The starting design was a 113-residue nanobody, modelled against a lipocalin-like domain-containing protein. It sat against several target strands and their neighbouring loops, using all three CDRs and part of its framework.

Target sequence: MSLDDKRAQISAMFYLSIDDADIDDCLGVSSISVSGNWIDFNISKCELKETRSAPGELVQQELSATCTDSSEANESFIREQCDGYGLLRIDYSNGERKVVGTDKNPVQLSIERSGSPVAITLSLKRSSAEFSKFLKSF

Starting nanobody: QVQLQESGGGLVQAGGSLRLSCAASGNDVSLSNAGWYRQAPGKEREFVAAIYRYGKTDYADSVKGRFTISRDNAKNTVYLQMNSLKPEDTAVYYCASLNNDYWGQGTQVTVSS

This is the structural model for those sequences.
Amino acid sequence: MSLDDKRAQISAMFYLSIDDADIDDCLGVSSISVSGNWIDFNISKCELKETRSAPGELVQQELSATCTDSSEANESFIREQCDGYGLLRIDYSNGERKVVGTDKNPVQLSIERSGSPVAITLSLKRSSAEFSKFLKSF
Amino acid sequence: QVQLQESGGGLVQAGGSLRLSCAASGNDVSLSNAGWYRQAPGKEREFVAAIYRYGKTDYADSVKGRFTISRDNAKNTVYLQMNSLKPEDTAVYYCASLNNDYWGQGTQVTVSS
Repeated sequence: MSLDDKRAQISAMFYLSIDDADIDDCLGVSSISVSGNWIDFNISKCELKETRSAPGELVQQELSATCTDSSEANESFIREQCDGYGLLRIDYSNGERKVVGTDKNPVQLSIERSGSPVAITLSLKRSSAEFSKFLKSF
Repeated sequence: QVQLQESGGGLVQAGGSLRLSCAASGNDVSLSNAGWYRQAPGKEREFVAAIYRYGKTDYADSVKGRFTISRDNAKNTVYLQMNSLKPEDTAVYYCASLNNDYWGQGTQVTVSS
């Protein structure tokens, strides 16, 4: 896929601890209001896959994100965030902003240091009653 | 509370150019991830452009090739260079910090035919 592909791509991923977020969410509504100071994980690559096999089944959410800054300071910072629960904000190149998680079903990320060259990989694999929601704001 | 201050709006003829500026005041605002949004009368606020920490930029399809977002980190200021302006670009333009829940009061851009 060329770098000039016009399909929306993920441009950035942000994190907000559930403890720091002011959330207004209603079940069955495709958008969510979240106020707070989003933490930039400085992701070089991010993929999000969401599938529901049949009506009435849960949505399976899978995310993988890579941060090439593998410094001790950055790894320690990310590990601290991964010990808790929060929300992910995914910014797409077409301007869409989506949020994975809600106040009632927040996410927790797994962290791995691996690869050649070494990078930090963040991941989640979870079930949710709903697909990720569009961020209301701005 | 920290504020973002937009400037550079005004009245311009179709085909003309304007450069908008957004300056952050205070120590707590980062424009390392910043965006421009606009709202025309009777419409919802829409995305125009974003610039991310390492220089990646995104643009709405309607402005690609005509608008350029840039940043001067030393001045903590983000710019929107708007060229080849069209009447449909008429709107109030808002600057936003994508890291924080902060945005400015907006600057009016009016493009006459």

Numbering runs sequentially along each chain and follows no antibody scheme. All structures and changes in binding described here were computed, and none was checked by experiment.

In CDR1, N33 rested on target F14 and hydrogen-bonded to target D40. In CDR2, Y52 lay against the target's S11, A12 and D91, hydrogen-bonding to the last, while R53 formed a salt bridge with target D40 and Y54 met target N42. CDR3 made hydrogen bonds to the target's N37, W38 and R89. From the framework, F47 covered target N94 and G95, and R45 and W103 touched target F138. Each candidate was made from the incumbent, the best design up to that point, and compared with it.

## Candidate 1: K56N and N100D

With K56N in CDR2 and N100D in CDR3, the nanobody was far less likely to bind, by the model. K56 had rested against target S11, and N100 had hydrogen-bonded to target N37. The candidate had no reliable pose, so its contacts could not be read, and neither substitution could be singled out. The starting design remained the incumbent.

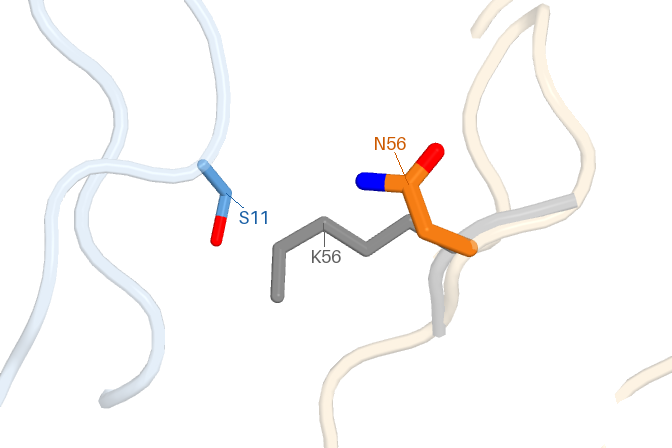
K56N beside target S11, with the candidate laid onto the earlier pose, the old side chain in gray, the new one in orange and the target in blue. Only one of the repeated predictions is pictured each time, with dashes for its possible hydrogen bonds; a bond that most other predictions lack is treated as absent in the text.

## Candidate 2: S97P

The predicted effect of S97P in CDR3 was strongly negative, and it was dropped. S97 had made no lasting contact with the target, yet with proline the model could not place the nanobody confidently. Proline restricts the backbone and removes its amide hydrogen, so it may have distorted the start of the loop.

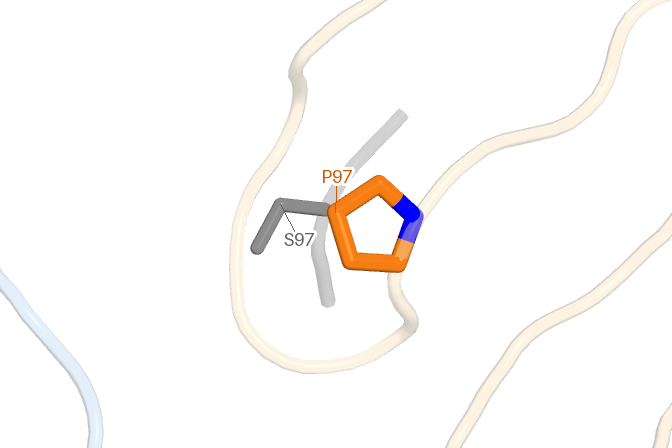
S97P, with no target residue near enough to draw.

## Candidate 3: N33Y

N33Y in CDR1 was expected to hurt badly and was not kept. Tyrosine still touched target F14, but exchanged the hydrogen bond to target D40 for one to target D91. The pose shifted, and binder Y52 lost its own bond to D91 and its contact with target A12, while binder K56 left target S11. New bonds from binder Y37 to the target G95 backbone and from Y52 to S11 did not compensate. The ring was probably too large for this site.

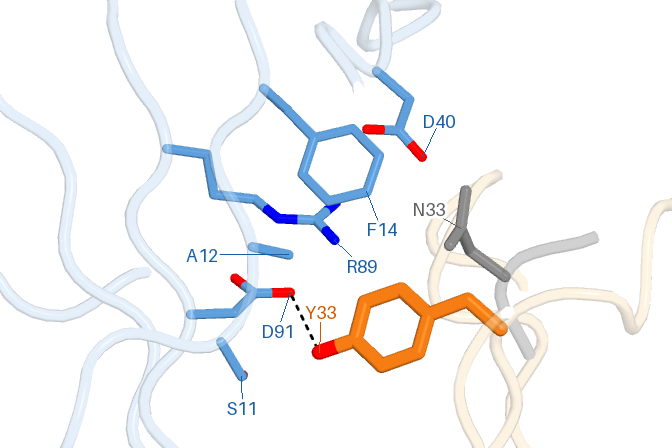
N33Y among target S11, A12, F14, D40, R89 and D91.

## Candidate 4: D58G and D101E

Pairing D58G in CDR2 with D101E in CDR3 had a positive predicted effect, and this candidate became the incumbent. D58 had hydrogen-bonded to target S11 and leaned on target S93. Glycine only grazed S93, but the adjacent binder Y59 gained a backbone-to-backbone bond with it. D101 had made no stable contact, whereas the longer glutamate formed a salt bridge with target R97 and lay against target F138.

Binder N99 and N100 lost their bonds to target W38 and N37, respectively. Closer backbone approach, longer reach or both could explain the net gain, since the substitutions were never separated.

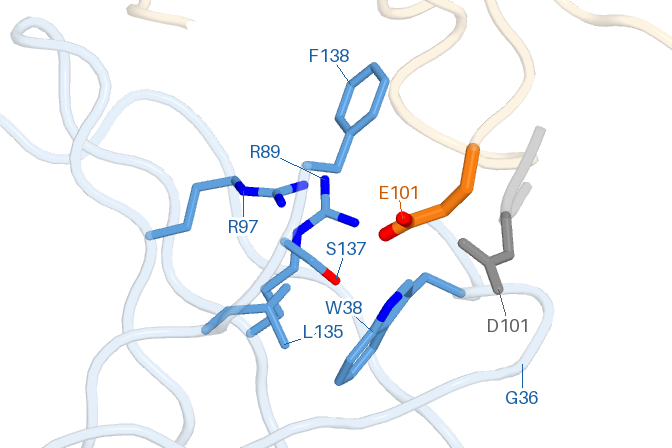
D101E with surrounding target residues, including W38, R89, R97 and F138.

## Candidate 5: L98F

L98F made binding less likely, by the model, and the incumbent stood. In CDR3, both leucine and phenylalanine bonded through their backbone to target R89 and touched target F138. The contacts therefore did not explain the loss, although a rigid ring may fit this space less well than a branched aliphatic side chain.

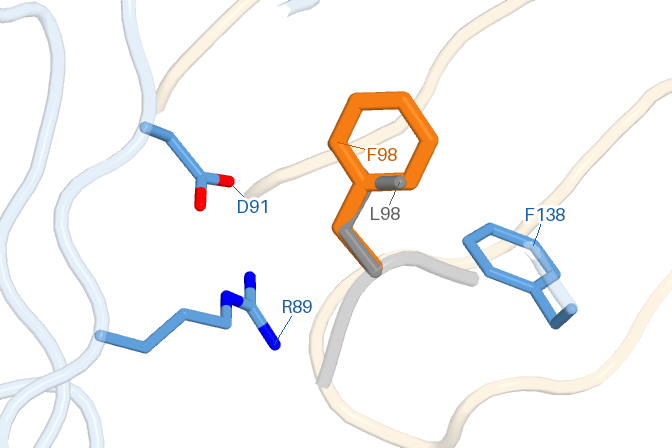
L98F near target R89, D91 and F138.

## Candidate 6: S97D

S97D was predicted to make little difference and was not adopted. Serine had only brushed target F138, and aspartate made no persistent contact, though binder N99 recovered its backbone bond with target W38. Tolerance of a charge here suggested that the trouble with proline had come from the backbone.

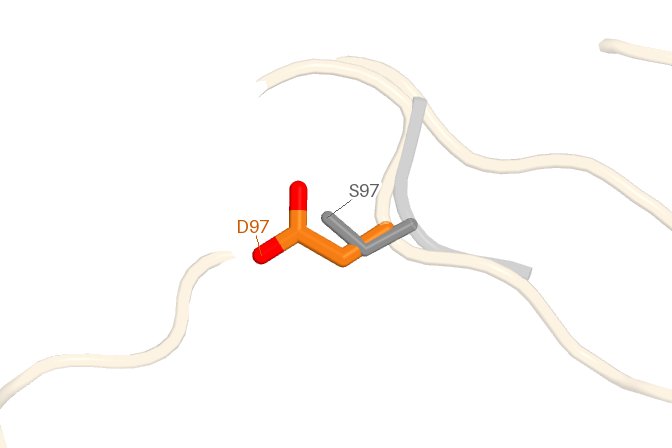
S97D, with no target residue within drawing range.

## Candidate 7: N100D

On its own, N100D had an essentially neutral predicted effect, leaving the incumbent in place. Asparagine by now scarcely reached target N37, and the same was true of aspartate. Binder L98 lost its contact with target F138. With no hydrogen bond left at position 100, exchanging an amide for an acid apparently cost little.

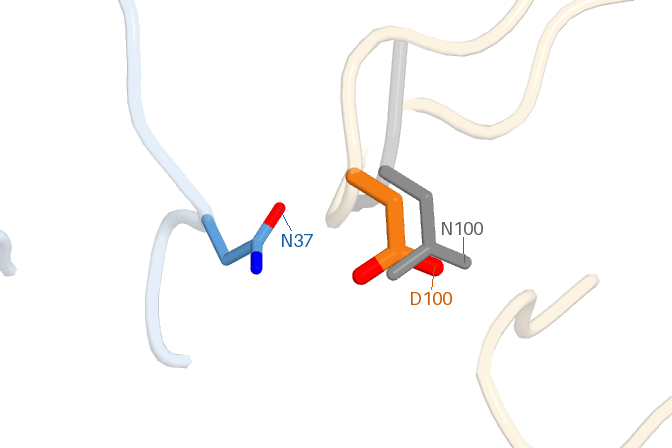
N100D next to target N37.

## Candidate 8: K56N

K56N alone was expected to help, and it was carried into the new incumbent. Lysine had merely rested against target S11, while asparagine hydrogen-bonded to that residue's backbone. A short amide is well suited to pairing with exposed backbone groups, which plausibly explained the gain.

Neither substitution from candidate 1 had thus been predicted to hurt when made singly. Their earlier failure may have depended on their combination, or on the starting background, which lacked G58 and E101.

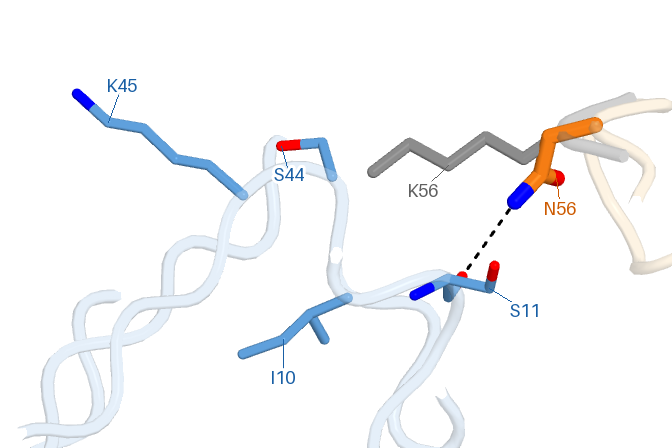
K56N among target I10, S11, S44 and K45.

## Candidate 9: Y54P

The model found Y54P in CDR2 about as likely to bind as the incumbent, which was retained. Tyrosine had lain against target N42 and hydrogen-bonded to its backbone, whereas proline made only glancing contact. Binder R53 lost its bond to N42 but settled against target D40. The aromatic ring seemed dispensable, perhaps because proline suited the turn of this loop.

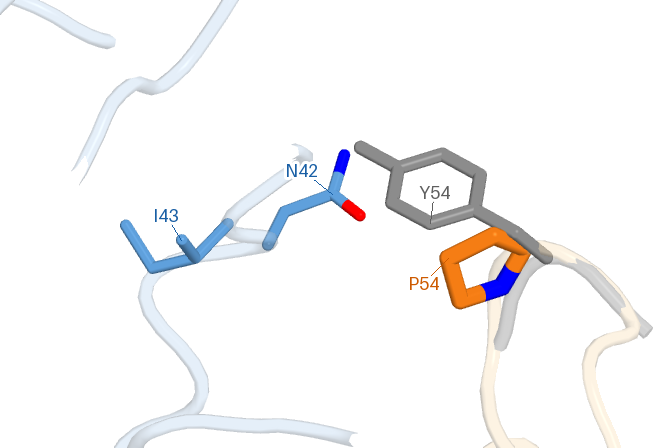
Y54P beside target N42 and I43.

## Candidate 10: Y54D

For Y54D the predicted effect was negative, so tyrosine stayed. Aspartate gave up the contacts with target N42 and only skimmed target S11 and I43. Binder R53 lost its bond to N42, and binder N56 lost its bond to the S11 backbone. Because proline had also given up the N42 bonds without penalty, the likelier causes were the disturbance of N56 or the added charge near an acidic target.

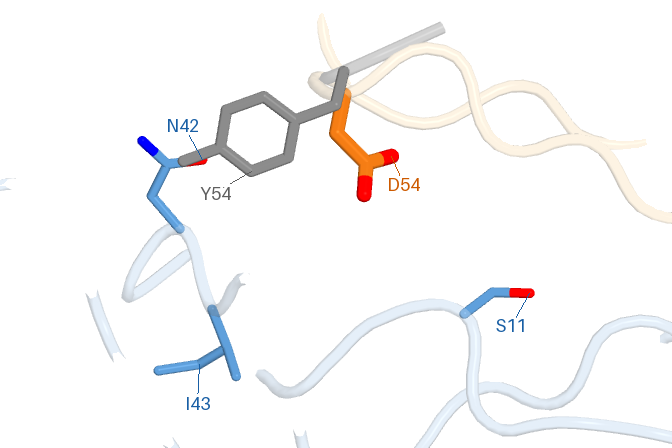
Y54D near target S11, N42 and I43.

## Candidate 11: N33E

N33E left the nanobody much less likely to bind, according to the model, and was discarded. Glutamate still touched target F14, but replaced the hydrogen bond to target D40 with a negative charge close to that aspartate. Repulsion was the probable cost. Like tyrosine, it was also larger than asparagine and failed to keep the D40 bond.

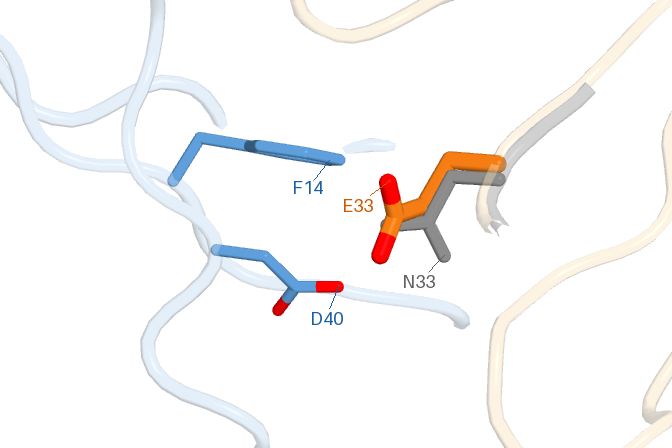
N33E with target F14 and D40.

## Candidate 12: L98Y

A large negative effect was predicted for L98Y, and leucine was retained. Tyrosine preserved the backbone bond to target R89 and added contact with target F138, which leucine lacked in this incumbent. Those contacts offered no explanation for the loss. Together with L98F, the result suggested that aromatic bulk was unwelcome here.

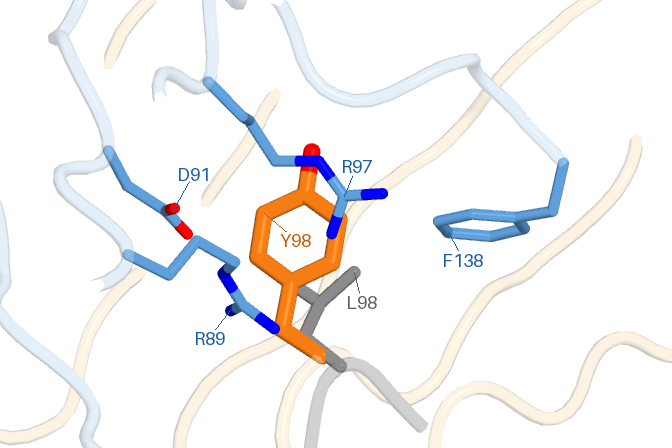
L98Y among target R89, D91, R97 and F138.

## Candidate 13: Y54D and G58F

The CDR2 combination of Y54D and G58F was expected to hurt, and the incumbent was unchanged. Aspartate lost the tyrosine's hold on target N42 and found no stable partner. Phenylalanine covered target S11 and S93, where glycine had hardly made contact, but the backbone bond between binder Y59 and S93 disappeared.

The bonds from binder R53 to N42 and from binder N56 to S11 were lost again, and binder D61 came near the like-charged target D4. Y54D had already been unfavorable alone, so all that could be said of G58F was that it did not rescue the design.

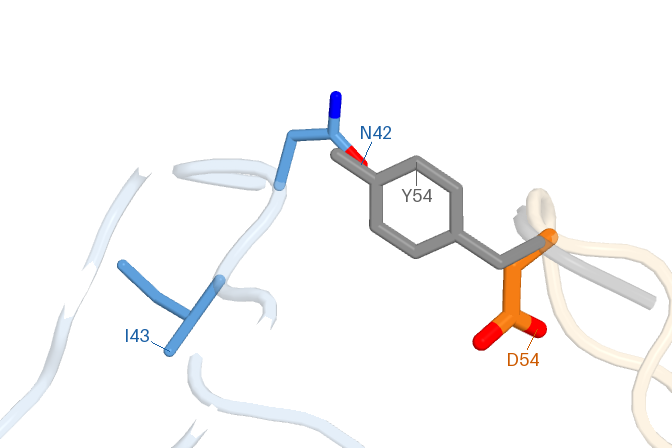
Y54D with target N42 and I43.

## Candidate 14: Y52I and N99S

Making Y52I in CDR2 together with N99S in CDR3 had a severely negative predicted effect, and both were dropped. Y52 had spanned target S11, A12 and D91, and N99 had shared a backbone bond with target W38. No dependable pose emerged. Isoleucine lacks both the flat ring and the hydroxyl that can bond to D91, making it a plausible culprit, but neither substitution was tested alone.

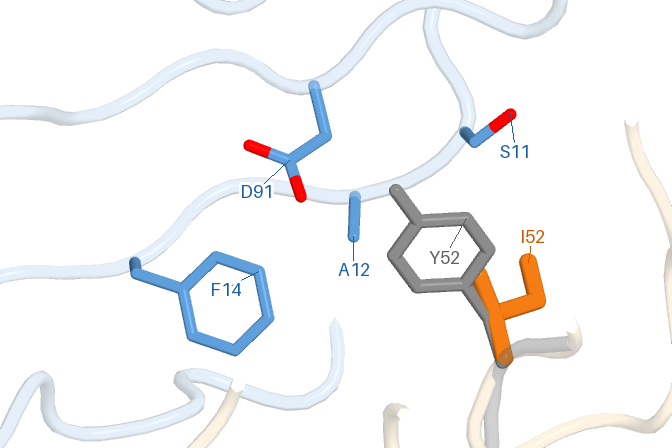
Y52I near target S11, A12, F14 and D91, with the candidate laid onto the earlier pose.

## Candidate 15: Y54W

Y54W was expected neither to help nor to hurt, and was not carried forward. Tyrosine's contacts had centred on target N42. Tryptophan also bonded to N42, spread across target I43 and S44, and added a bond to the I43 backbone. Since this broad ring and the small proline fared alike, extra contact at position 54 appeared to be worth little.

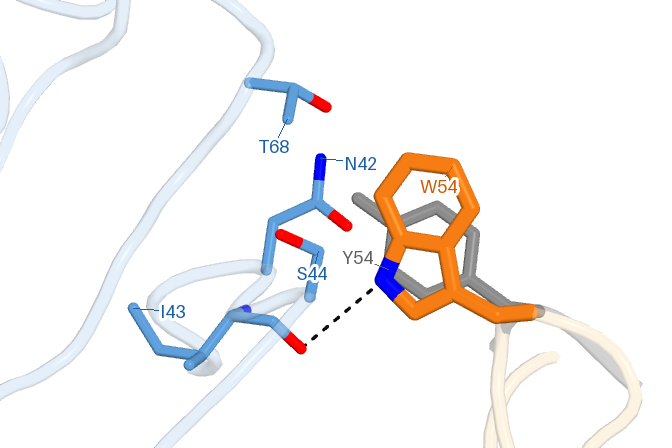
Y54W against target N42, I43, S44 and T68.

## Candidate 16: N99T

With N99T the nanobody became more likely to bind, by the model, and this candidate took over as the incumbent. Asparagine's backbone bond with target W38 gave way to a backbone bond from threonine to target R89, and threonine also nestled against target F14. Binder N100 gained contact with target N37 and W38. The branched side chain, with its methyl group, may have suited the aromatic surface and helped seat the loop.

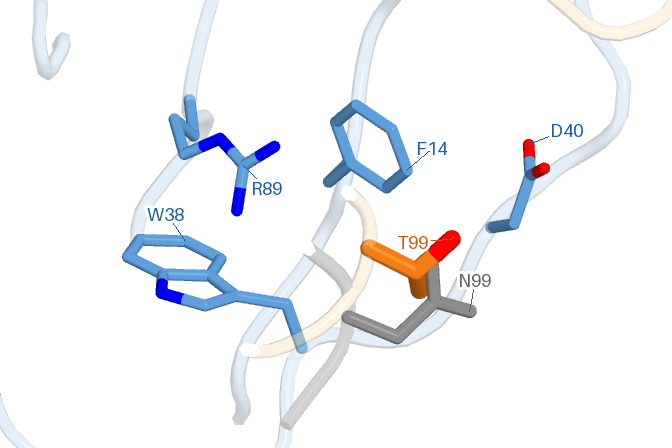
N99T among target F14, W38, D40 and R89.

## Candidate 17: S97L

S97L produced no appreciable predicted change, so serine stayed. Its faint contact with target F138 disappeared, and leucine found no lasting partner. Serine, aspartate and leucine had all fared similarly, consistent with a side chain that contributed little to the interface.

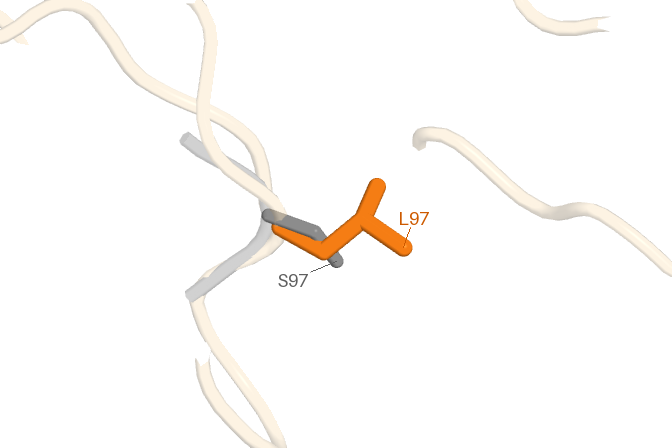
S97L, with no target residue close enough to be shown.

## The resulting design

The best design overall was candidate 16, carrying K56N, D58G, N99T and D101E. It had a confidently modelled interface and was predicted to be far more likely to bind than the starting nanobody.

Final nanobody: QVQLQESGGGLVQAGGSLRLSCAASGNDVSLSNAGWYRQAPGKEREFVAAIYRYGNTGYADSVKGRFTISRDNAKNTVYLQMNSLKPEDTAVYYCASLTNEYWGQGTQVTVSS

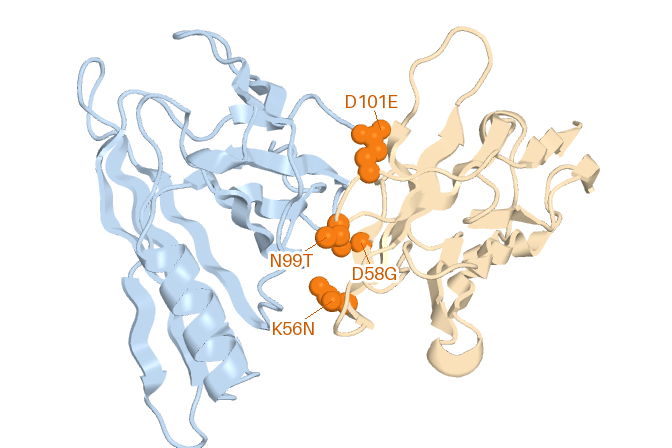
The whole final complex, with the target in pale blue, the binder in pale orange and the side chains that differ from the start as orange spheres.

## What the target wanted

The predictions favored an interface built around the target's F14, D40 and D91. On the binder, this meant a small neutral amide at 33 to bond with D40, a positive R53 to pair with the same acid, and Y52 to cover S11, A12 and F14 while bonding to D91. The case for R53 rested on contacts alone, as did that for framework F47 on target N94 and G95 and framework W103 on target F138.

Backbone hydrogen bonds were also prominent, with binder N56 reaching target S11, Y59 pairing with target S93, L98 and T99 holding target R89, and N100 meeting target W38. The model preferred asparagine at 56, leucine at 98 and threonine at 99. It favored G58 and E101 as a pair, although in the final structure E101 lay against target F138 without its earlier salt bridge.

The predictions argued against a bulky or acidic residue at binder position 33, aspartate at 54, proline at 97, aromatic rings at 98, and the combination of Y52I with N99S. Positions 54 and 97 tolerated the other replacements tried, but gained nothing from them. Across these models, modest side chains that fitted alongside the existing hydrogen bonds did better than large ones that added contact.